Biochemist: The target is a DUF4180 domain-containing protein from Aquimarina.

Target sequence: MSEKFDKFYELEFYDTFVVVTVYKDVLLTLEKASKIREEIKLHFKSQDFLMITYRKFQHEVVKEVFQQGLPQNMKGLAIVSEEKTERDIALQQQKLFDKSFAFFSTLEEAKSWAEGYF

Starting minibinder: MVRLKTAEARALLERRLGSLPPDIARLVLRQFDAVIADDPDAEIDEVQVEIFYDGYDVSVTIIITYDDGSRTAIIRFSARNARRRR

Computed backbone of the complex, before any changes:
Amino acid sequence: MSEKFDKFYELEFYDTFVVVTVYKDVLLTLEKASKIREEIKLHFKSQDFLMITYRKFQHEVVKEVFQQGLPQNMKGLAIVSEEKTERDIALQQQKLFDKSFAFFSTLEEAKSWAEGYF
Amino acid sequence: MVRLKTAEARALLERRLGSLPPDIARLVLRQFDAVIADDPDAEIDEVQVEIFYDGYDVSVTIIITYDDGSRTAIIRFSARNARRRR
């Protein structure tokens, strides 16, 4: 428990979903993802929710993040990016994820999807 | 030359969802409607629908390609159908 990270993410909470923005040039390891998820778990507790990952900034995500340590009450994941390469990556990543998955070009679309989900 | 208006895309989706329990189909359509409402004037080049349903687990994938070619929305709804016993 000795490792500390500078702030590398922002969260915006809504009634049934959270928007996560990871800062530029971050390598999102399982350890870093776990830190984000701890804050999200404190907010939602046992309430079912969706996660929207807003890829506003270039960063990397190791594939274990999609496979391990997911909150049980996280029922879906959306990826938001204006980049075509991110759409192609999202199509590959959805194969790793058993729950609902989405990709959108705009954050507004993702929020609308999340508001219509439950 | 023929593009889909949002209502035509919705009708296509609704026909494809006809094999699913009505409650599941309604939830999927609600998500589609919510997403389309953000740009109601958009013309849709293609809607691709893939469905998996074995009476217990459901997965519906919708890929919407808009007429500018550079915009795509992907929605995969996944759920376990609680109406069936294991």
């Amino acid at each position: 428990m000795s490792e500390k990270f500078d702030k590398f993410y922002e969260l915006e909470f809504y009634d049934t979903f959270v928007v996560v923005t990871v800062y530029k040039d971050v390598l999102l390891t399982l350890e870093k993802a776990s830190k984000i998820r701890e804050e999200i778990k404190l907010h939602f507790k046992s309430q079912d929710f969706l996660m929207i990952t807003y890829r506003k900034f270039q960063h990397e995500v190791v594939k274990e993040v999609f496979q391990q340590g997911l909150p049980q009450n996280m029922k879906g994941l959306a990826i938001v990016s204006e980049e075509k390469t991110e759409r192609d990556i999202a199509l590959q990543q959805q194969k790793l994820f058993d729950k609902s998955f989405a990709f959108f070009s705009t954050l507004e679309e993702a929020k609308s999807w999340a508001e219509g989900y439950f | 030359m023929v593009r889909l208006k949002t209502a035509e895309a919705r009708a296509l989706l609704e026909r494809r969802l006809g094999s699913l329990p009505p409650d599941i189909a309604r939830l999927v359509l609600r998500q589609f409607d919510a997403v389309i409402a953000d740009d109601p004037d958009a013309e849709i080049d293609e809607v691709q629908v893939e469905i998996f349903y074995d009476g217990y687990d459901v997965s519906v994938t919708i890929i919407i390609t808009y007429d500018d070619g550079s915009r795509t929305a992907i929605i995969r709804f996944s759920a376990r159908n609680a109406r069936r016993r294991r």

Structural biologist: Every structure and binding outcome here is a computed prediction, with nothing measured.

Biochemist: What happens with the binder mutations A34->V/I74->V?

Structural biologist: A34, in helix 2, rests against target S112. I74, in strand 3, touches target R87, L91 and F103 and pairs with the F103 backbone. Predicted binding is greatly reduced. The mutant has no reliable placement on the target, and neither mutation can be blamed separately.

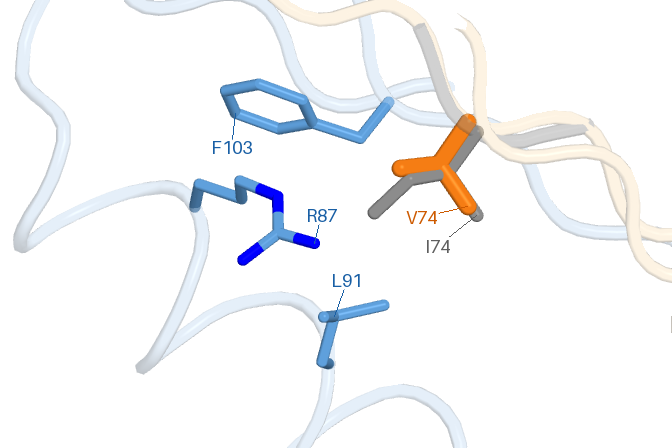
I74->V, with the old side chain in gray, the new one in orange, and target R87, L91 and F103 in blue. Here and below, any dashes link polar atoms that lie close in one sampled model; the text follows the consensus of the predictions, so the two can differ.

Biochemist: And I75->V, in strand 3?

Structural biologist: I75 lies against target F104 and W113. The mutant comes out far behind in the prediction. Valine still reaches both rings, but with one carbon fewer it probably fills the space less well.

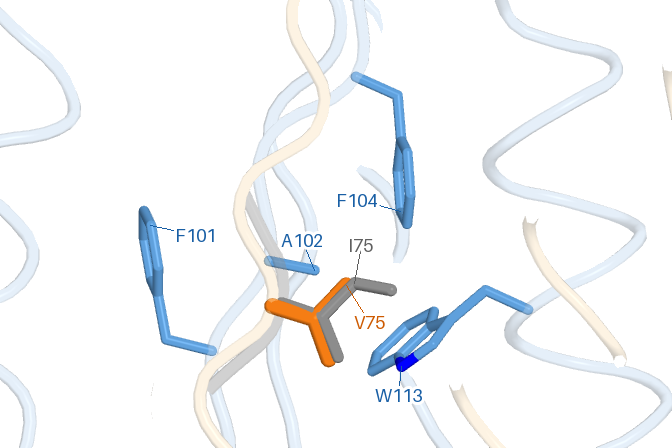
I75->V beside target F104 and W113.

Biochemist: What does L27->W do?

Structural biologist: L27, in helix 2, only grazes target Y117. Predicted affinity decreases. Tryptophan leans on Y117 and hydrogen-bonds to its backbone, and binder T72 gains backbone pairing with target S105. However, binder R30 loses its bond to the target F118 backbone, which may outweigh those gains.

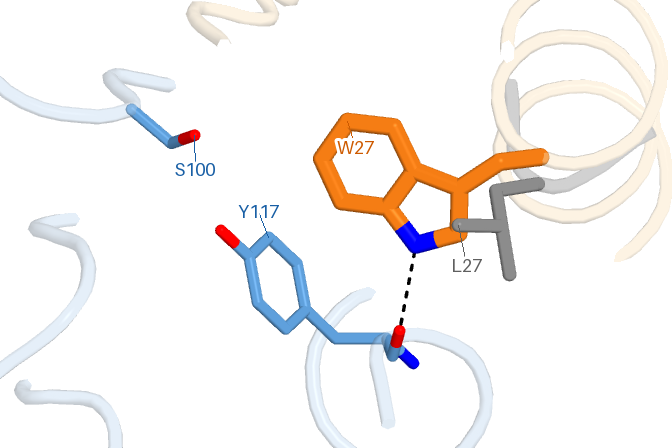
L27->W near target S100 and Y117.

Biochemist: How about Y66->H?

Structural biologist: Y66, in strand 2, makes marginal contact with target E109. This mutant is predicted to bind worse. Histidine has no consistent target contact and the binder sits differently, so the tyrosine may help support the original arrangement.

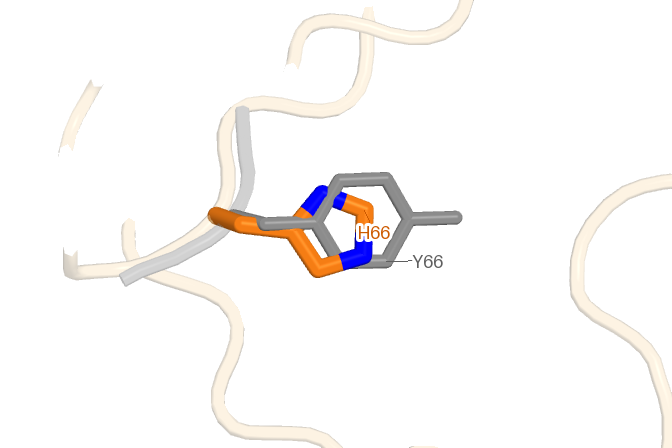
Y66->H, with the old binder overlaid on the new pose.

Biochemist: What about D38->R/R76->V?

Structural biologist: D38, in helix 2, hydrogen-bonds to target S112 and the E109 backbone. R76, in strand 3, bonds to the target's Q94 side chain and the backbones of Q94, F97 and K99. It also lies against target F101 and pairs with its backbone. The calculation strongly disfavors this mutant. R38 gains a salt bridge to target E108 and still bonds to S112. V76 touches Q94 and F101 and keeps the pairing, but lacks arginine's side-chain hydrogen bonds, the likelier cost.

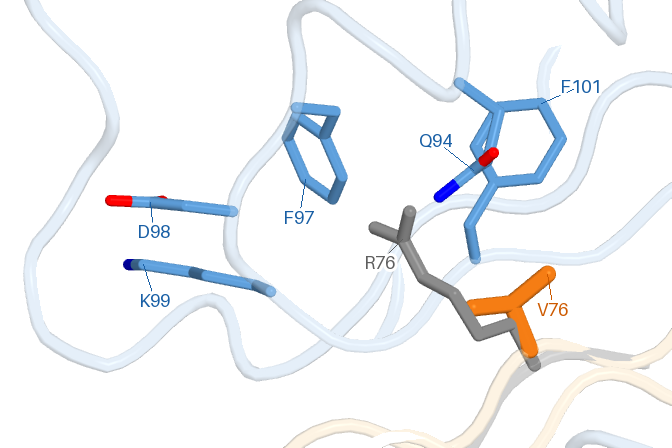
R76->V among target Q94, F97, K99 and F101.

Biochemist: And I74->V/R76->D?

Structural biologist: I74 covers target L91 and F103, while R76 bonds to the target loop carrying F97 and K99. Predicted binding drops sharply, and no dependable pose emerges. Aspartate cannot donate hydrogen bonds to backbone carbonyls as arginine does, though either mutation could be responsible.

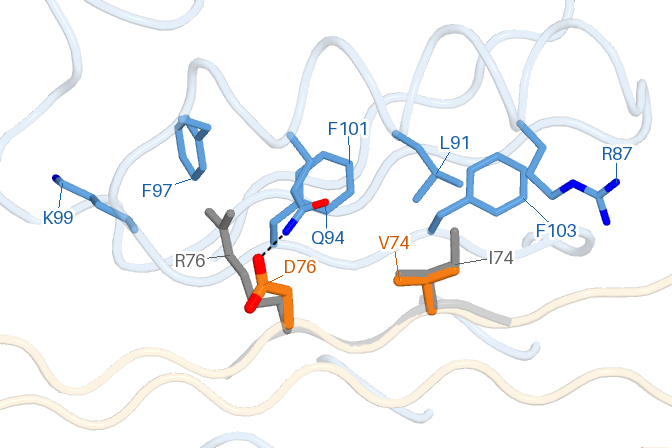
I74->V/R76->D with target L91, Q94, F97, K99, F101 and F103.

Biochemist: What does R76->N do alone?

Structural biologist: It replaces the same arginine, bonded to target Q94, F97 and K99. The mutant is predicted to bind much worse. Asparagine touches target Q94 and F101 and preserves the backbone pairing, but seems too short to reach the loop. Binder T72 gains pairing with target S105, which evidently does not compensate.

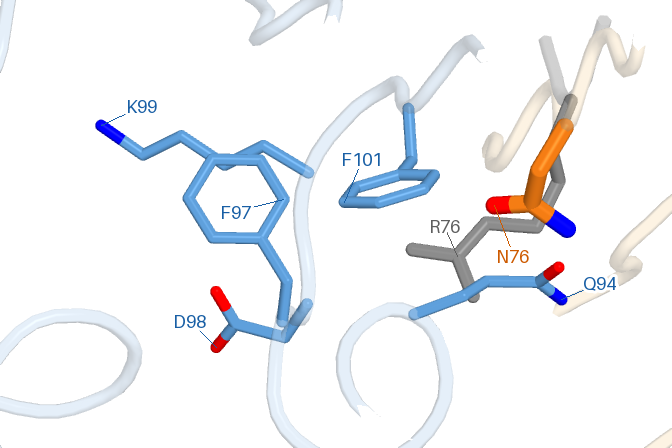
R76->N facing target Q94, F97, K99 and F101.

Biochemist: How does T72->S/R76->I fare?

Structural biologist: T72, in strand 3, touches and hydrogen-bonds to target R87, while R76 holds the loop. The pair falls far behind in the prediction, with no trustworthy pose to inspect. Losing arginine could be enough, so serine's effect is unknown.

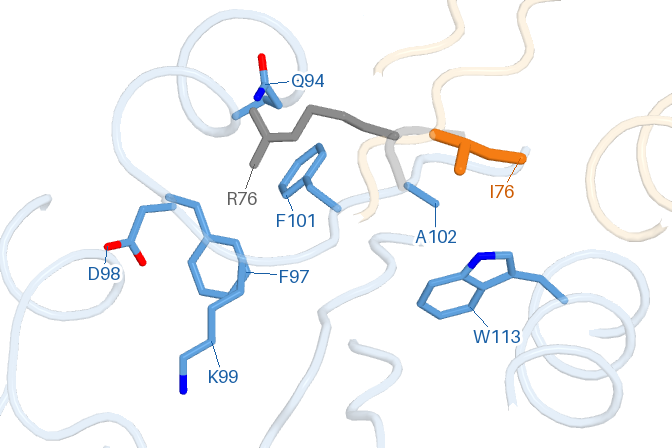
R76->I with target Q94, F97, K99 and F101.

Biochemist: And Q31->I/D67->A?

Structural biologist: Q31, in helix 2, hydrogen-bonds to target W113 and lies against both W113 and Y117. D67, in a binder loop, has no regular target partner. Predicted binding is improved, and this becomes the baseline. I31 keeps only the Y117 contact, and A67 stays off the target. A nonpolar side chain may suit that aromatic surface, but the two mutations' effects cannot be separated.

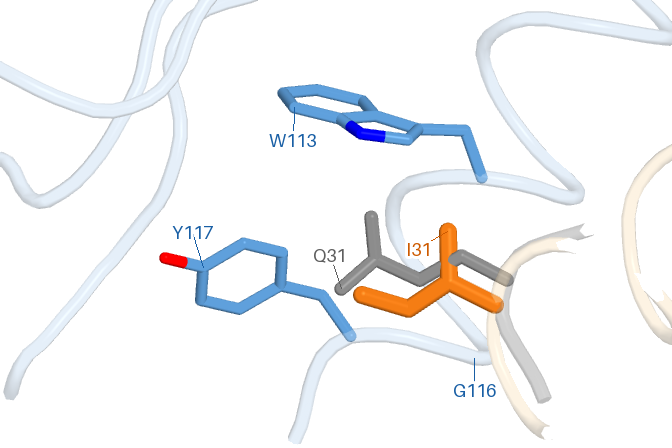
Q31->I beside target W113, G116 and Y117.

Biochemist: What does D38->V do on that baseline?

Structural biologist: D38 bonds to target S112 and the E109 backbone. Predicted affinity increases, so valine joins the baseline. It rests against target E108 and E109, and the backbone of binder A34 gains a hydrogen bond to S112. Removing a negative charge beside these glutamates probably relieves repulsion.

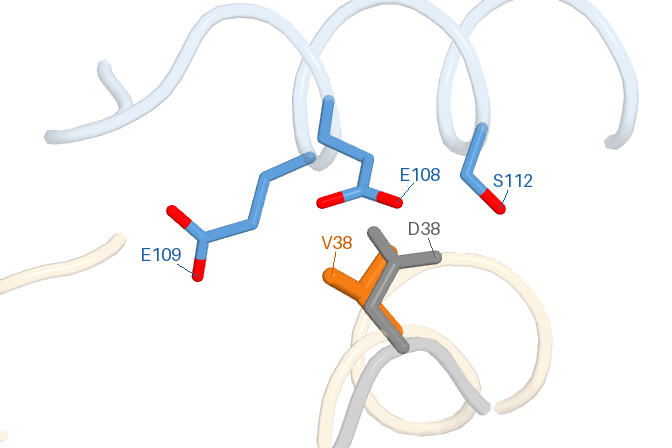
D38->V near target E108, E109 and S112.

Biochemist: What about A34->K/I74->L?

Structural biologist: A34 has that backbone bond to target S112, and I74 now contacts target L91 and F103. Predicted binding is essentially unchanged, so the baseline stays. K34 trades the bond for packing against target S112 and G116, L74 shifts onto target F101 while still pairing with F103, and binder I31 reaches target W113. These exchanges may roughly cancel.

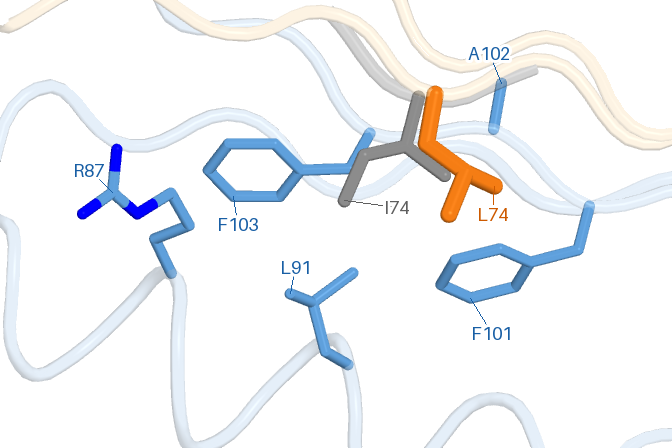
I74->L among target L91, F101 and F103.

Biochemist: And Y53->D?

Structural biologist: Y53, in strand 1, has no lasting contact with the target. The mutant comes out about level in the prediction and is not kept. Aspartate also stays off the interface, which probably explains the tolerance.

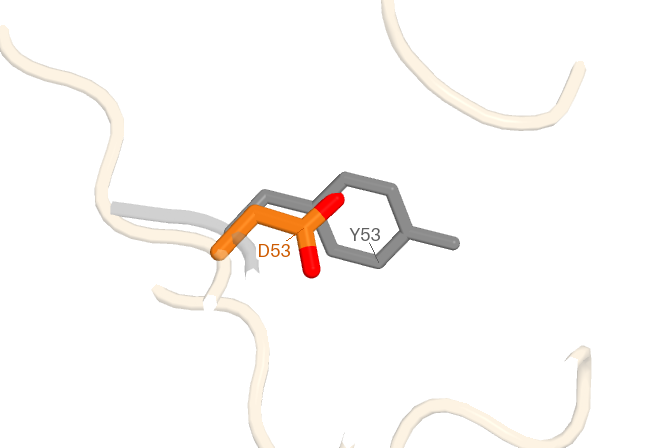
Y53->D, with no target residue near enough to draw.

Biochemist: What happens with R71->F?

Structural biologist: R71, in strand 3, sits against target S105. Predicted affinity decreases steeply. Phenylalanine still touches S105, but the neighboring binder T72 loses its backbone bond to that residue. The ring may disturb this end of the strand, and losing a positive charge near an acidic surface could also matter.

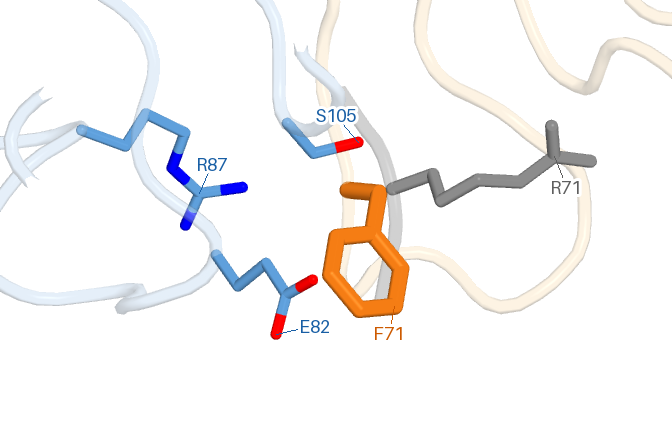
R71->F near target E82, R87 and S105.

Biochemist: How about R84->G?

Structural biologist: R84 lies in a loop near the binder's C-terminus, without a stable target partner. The calculation shows no real preference, and the baseline stands. Glycine finds no partner either, so this position seems to contribute little.

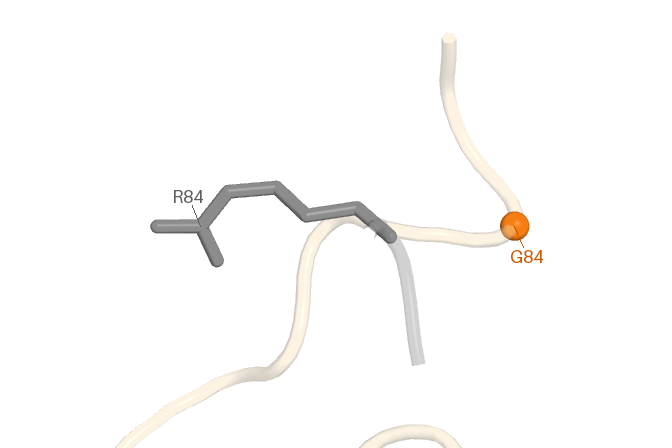
R84->G, with the old binder superimposed on the new pose.

Biochemist: And V38->Y/R76->D?

Structural biologist: V38 contacts target E108 and E109, and R76 bonds to target Q94, F97 and K99. The mutant is predicted to bind far worse. Y38 keeps valine's partners, and D76 bonds to the Q94 side chain but loses arginine's side-chain bonds to the target backbone. Binder R71 gains a salt bridge with E109, while binder A34 loses its bond to target S112. Removing R76 is the likeliest cause, though tyrosine may contribute.

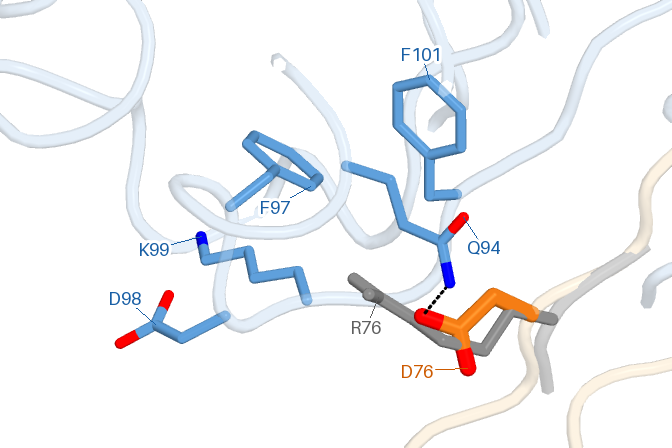
R76->D facing target Q94, F97, K99 and F101.

Biochemist: What does A34->H do?

Structural biologist: A34 bonds through its backbone to target S112. Predicted affinity stays about the same, and alanine remains. Histidine keeps that bond, adds another to the S112 backbone and touches target S112 and G116. Those additions may only repay the cost of taking a polar ring out of water.

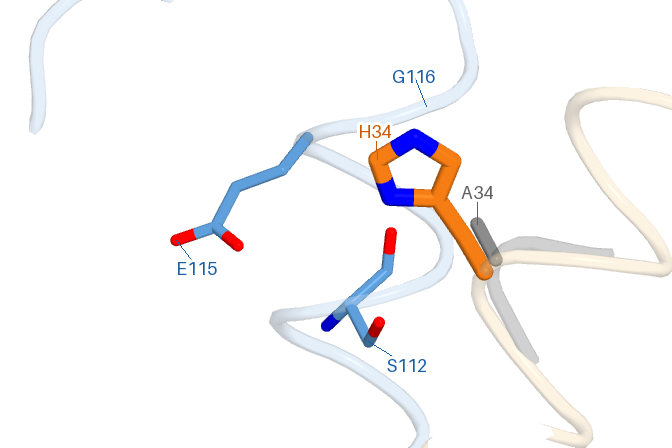
A34->H beside target S112, E115 and G116.

Biochemist: What about A34->I/R76->Q?

Structural biologist: A34 meets target S112, and R76 ties into the target loop. This mutant is heavily disfavored by the calculation, and its placement is too uncertain to read contacts from. Glutamine lacks arginine's charge and reach, a plausible cause, but isoleucine's share is unknown.

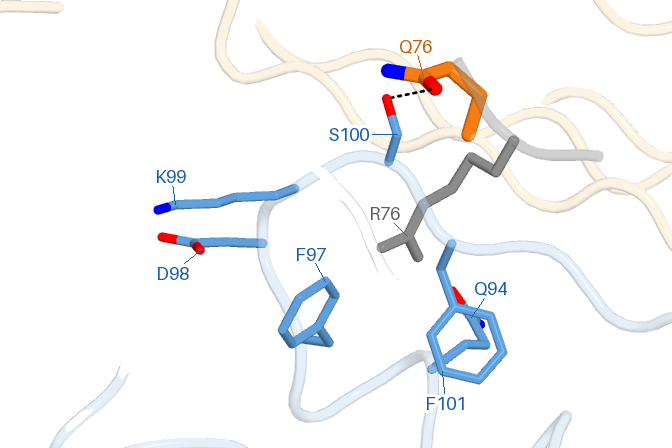
R76->Q with target Q94, F97, K99 and F101.

Biochemist: And I74->L alone?

Structural biologist: I74 lies against target L91 and F103 and pairs with the F103 backbone. Predicted binding is about unchanged, so isoleucine stays. Leucine keeps the pairing and the L91 contact while swapping F103's ring for target F101's, apparently an even hydrophobic trade.

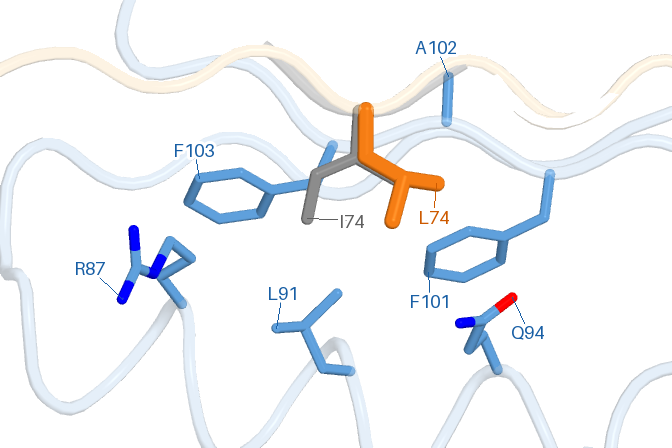
I74->L against target L91, F101 and F103.

Biochemist: Which design is best overall?

Structural biologist: The one carrying Q31->I/D38->V/D67->A. It is predicted to bind far better than the start, with a confidently modelled interface.

Its sequence: MVRLKTAEARALLERRLGSLPPDIARLVLRIFDAVIAVDPDAEIDEVQVEIFYDGYDVSVTIIITYADGSRTAIIRFSARNARRRR

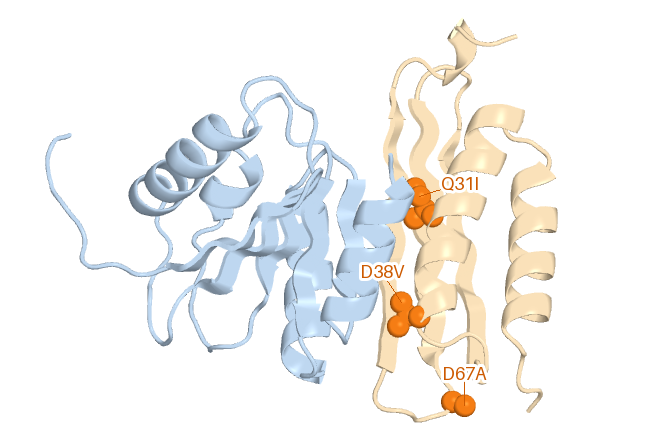
The final complex, with the target in pale blue, the binder in pale orange and the mutated side chains as orange spheres.

Biochemist: So what does this target want from a binder?

Structural biologist: The predictions favor a strand whose backbone hydrogen-bonds along target S100, F101, F103 and S105. On it, they favor arginine at binder position 76, reaching the backbones of target Q94, F97 and K99. Every mutant lacking it falls far behind, although only R76->N isolates the loss. Binder position 75 prefers isoleucine to valine against target F104, position 74 accepts isoleucine or leucine near target L91, and position 71 prefers arginine to phenylalanine.

On binder helix 2, the predictions favor valine over aspartate at 38, beside target E108 and E109, and possibly a nonpolar side chain at 31, against target Y117. Binder R30 bonds to the target's C-terminal backbone, and binder V35 and F77 cover target aromatic rings, though none of these is varied. Binder position 34 tolerates histidine, or lysine alongside L74, and the mutations at 53 and 84 make little difference. The calculations argue against replacing R76, shortening I75, or introducing W27, H66 or F71, and they caution that extra contacts alone need not improve predicted binding.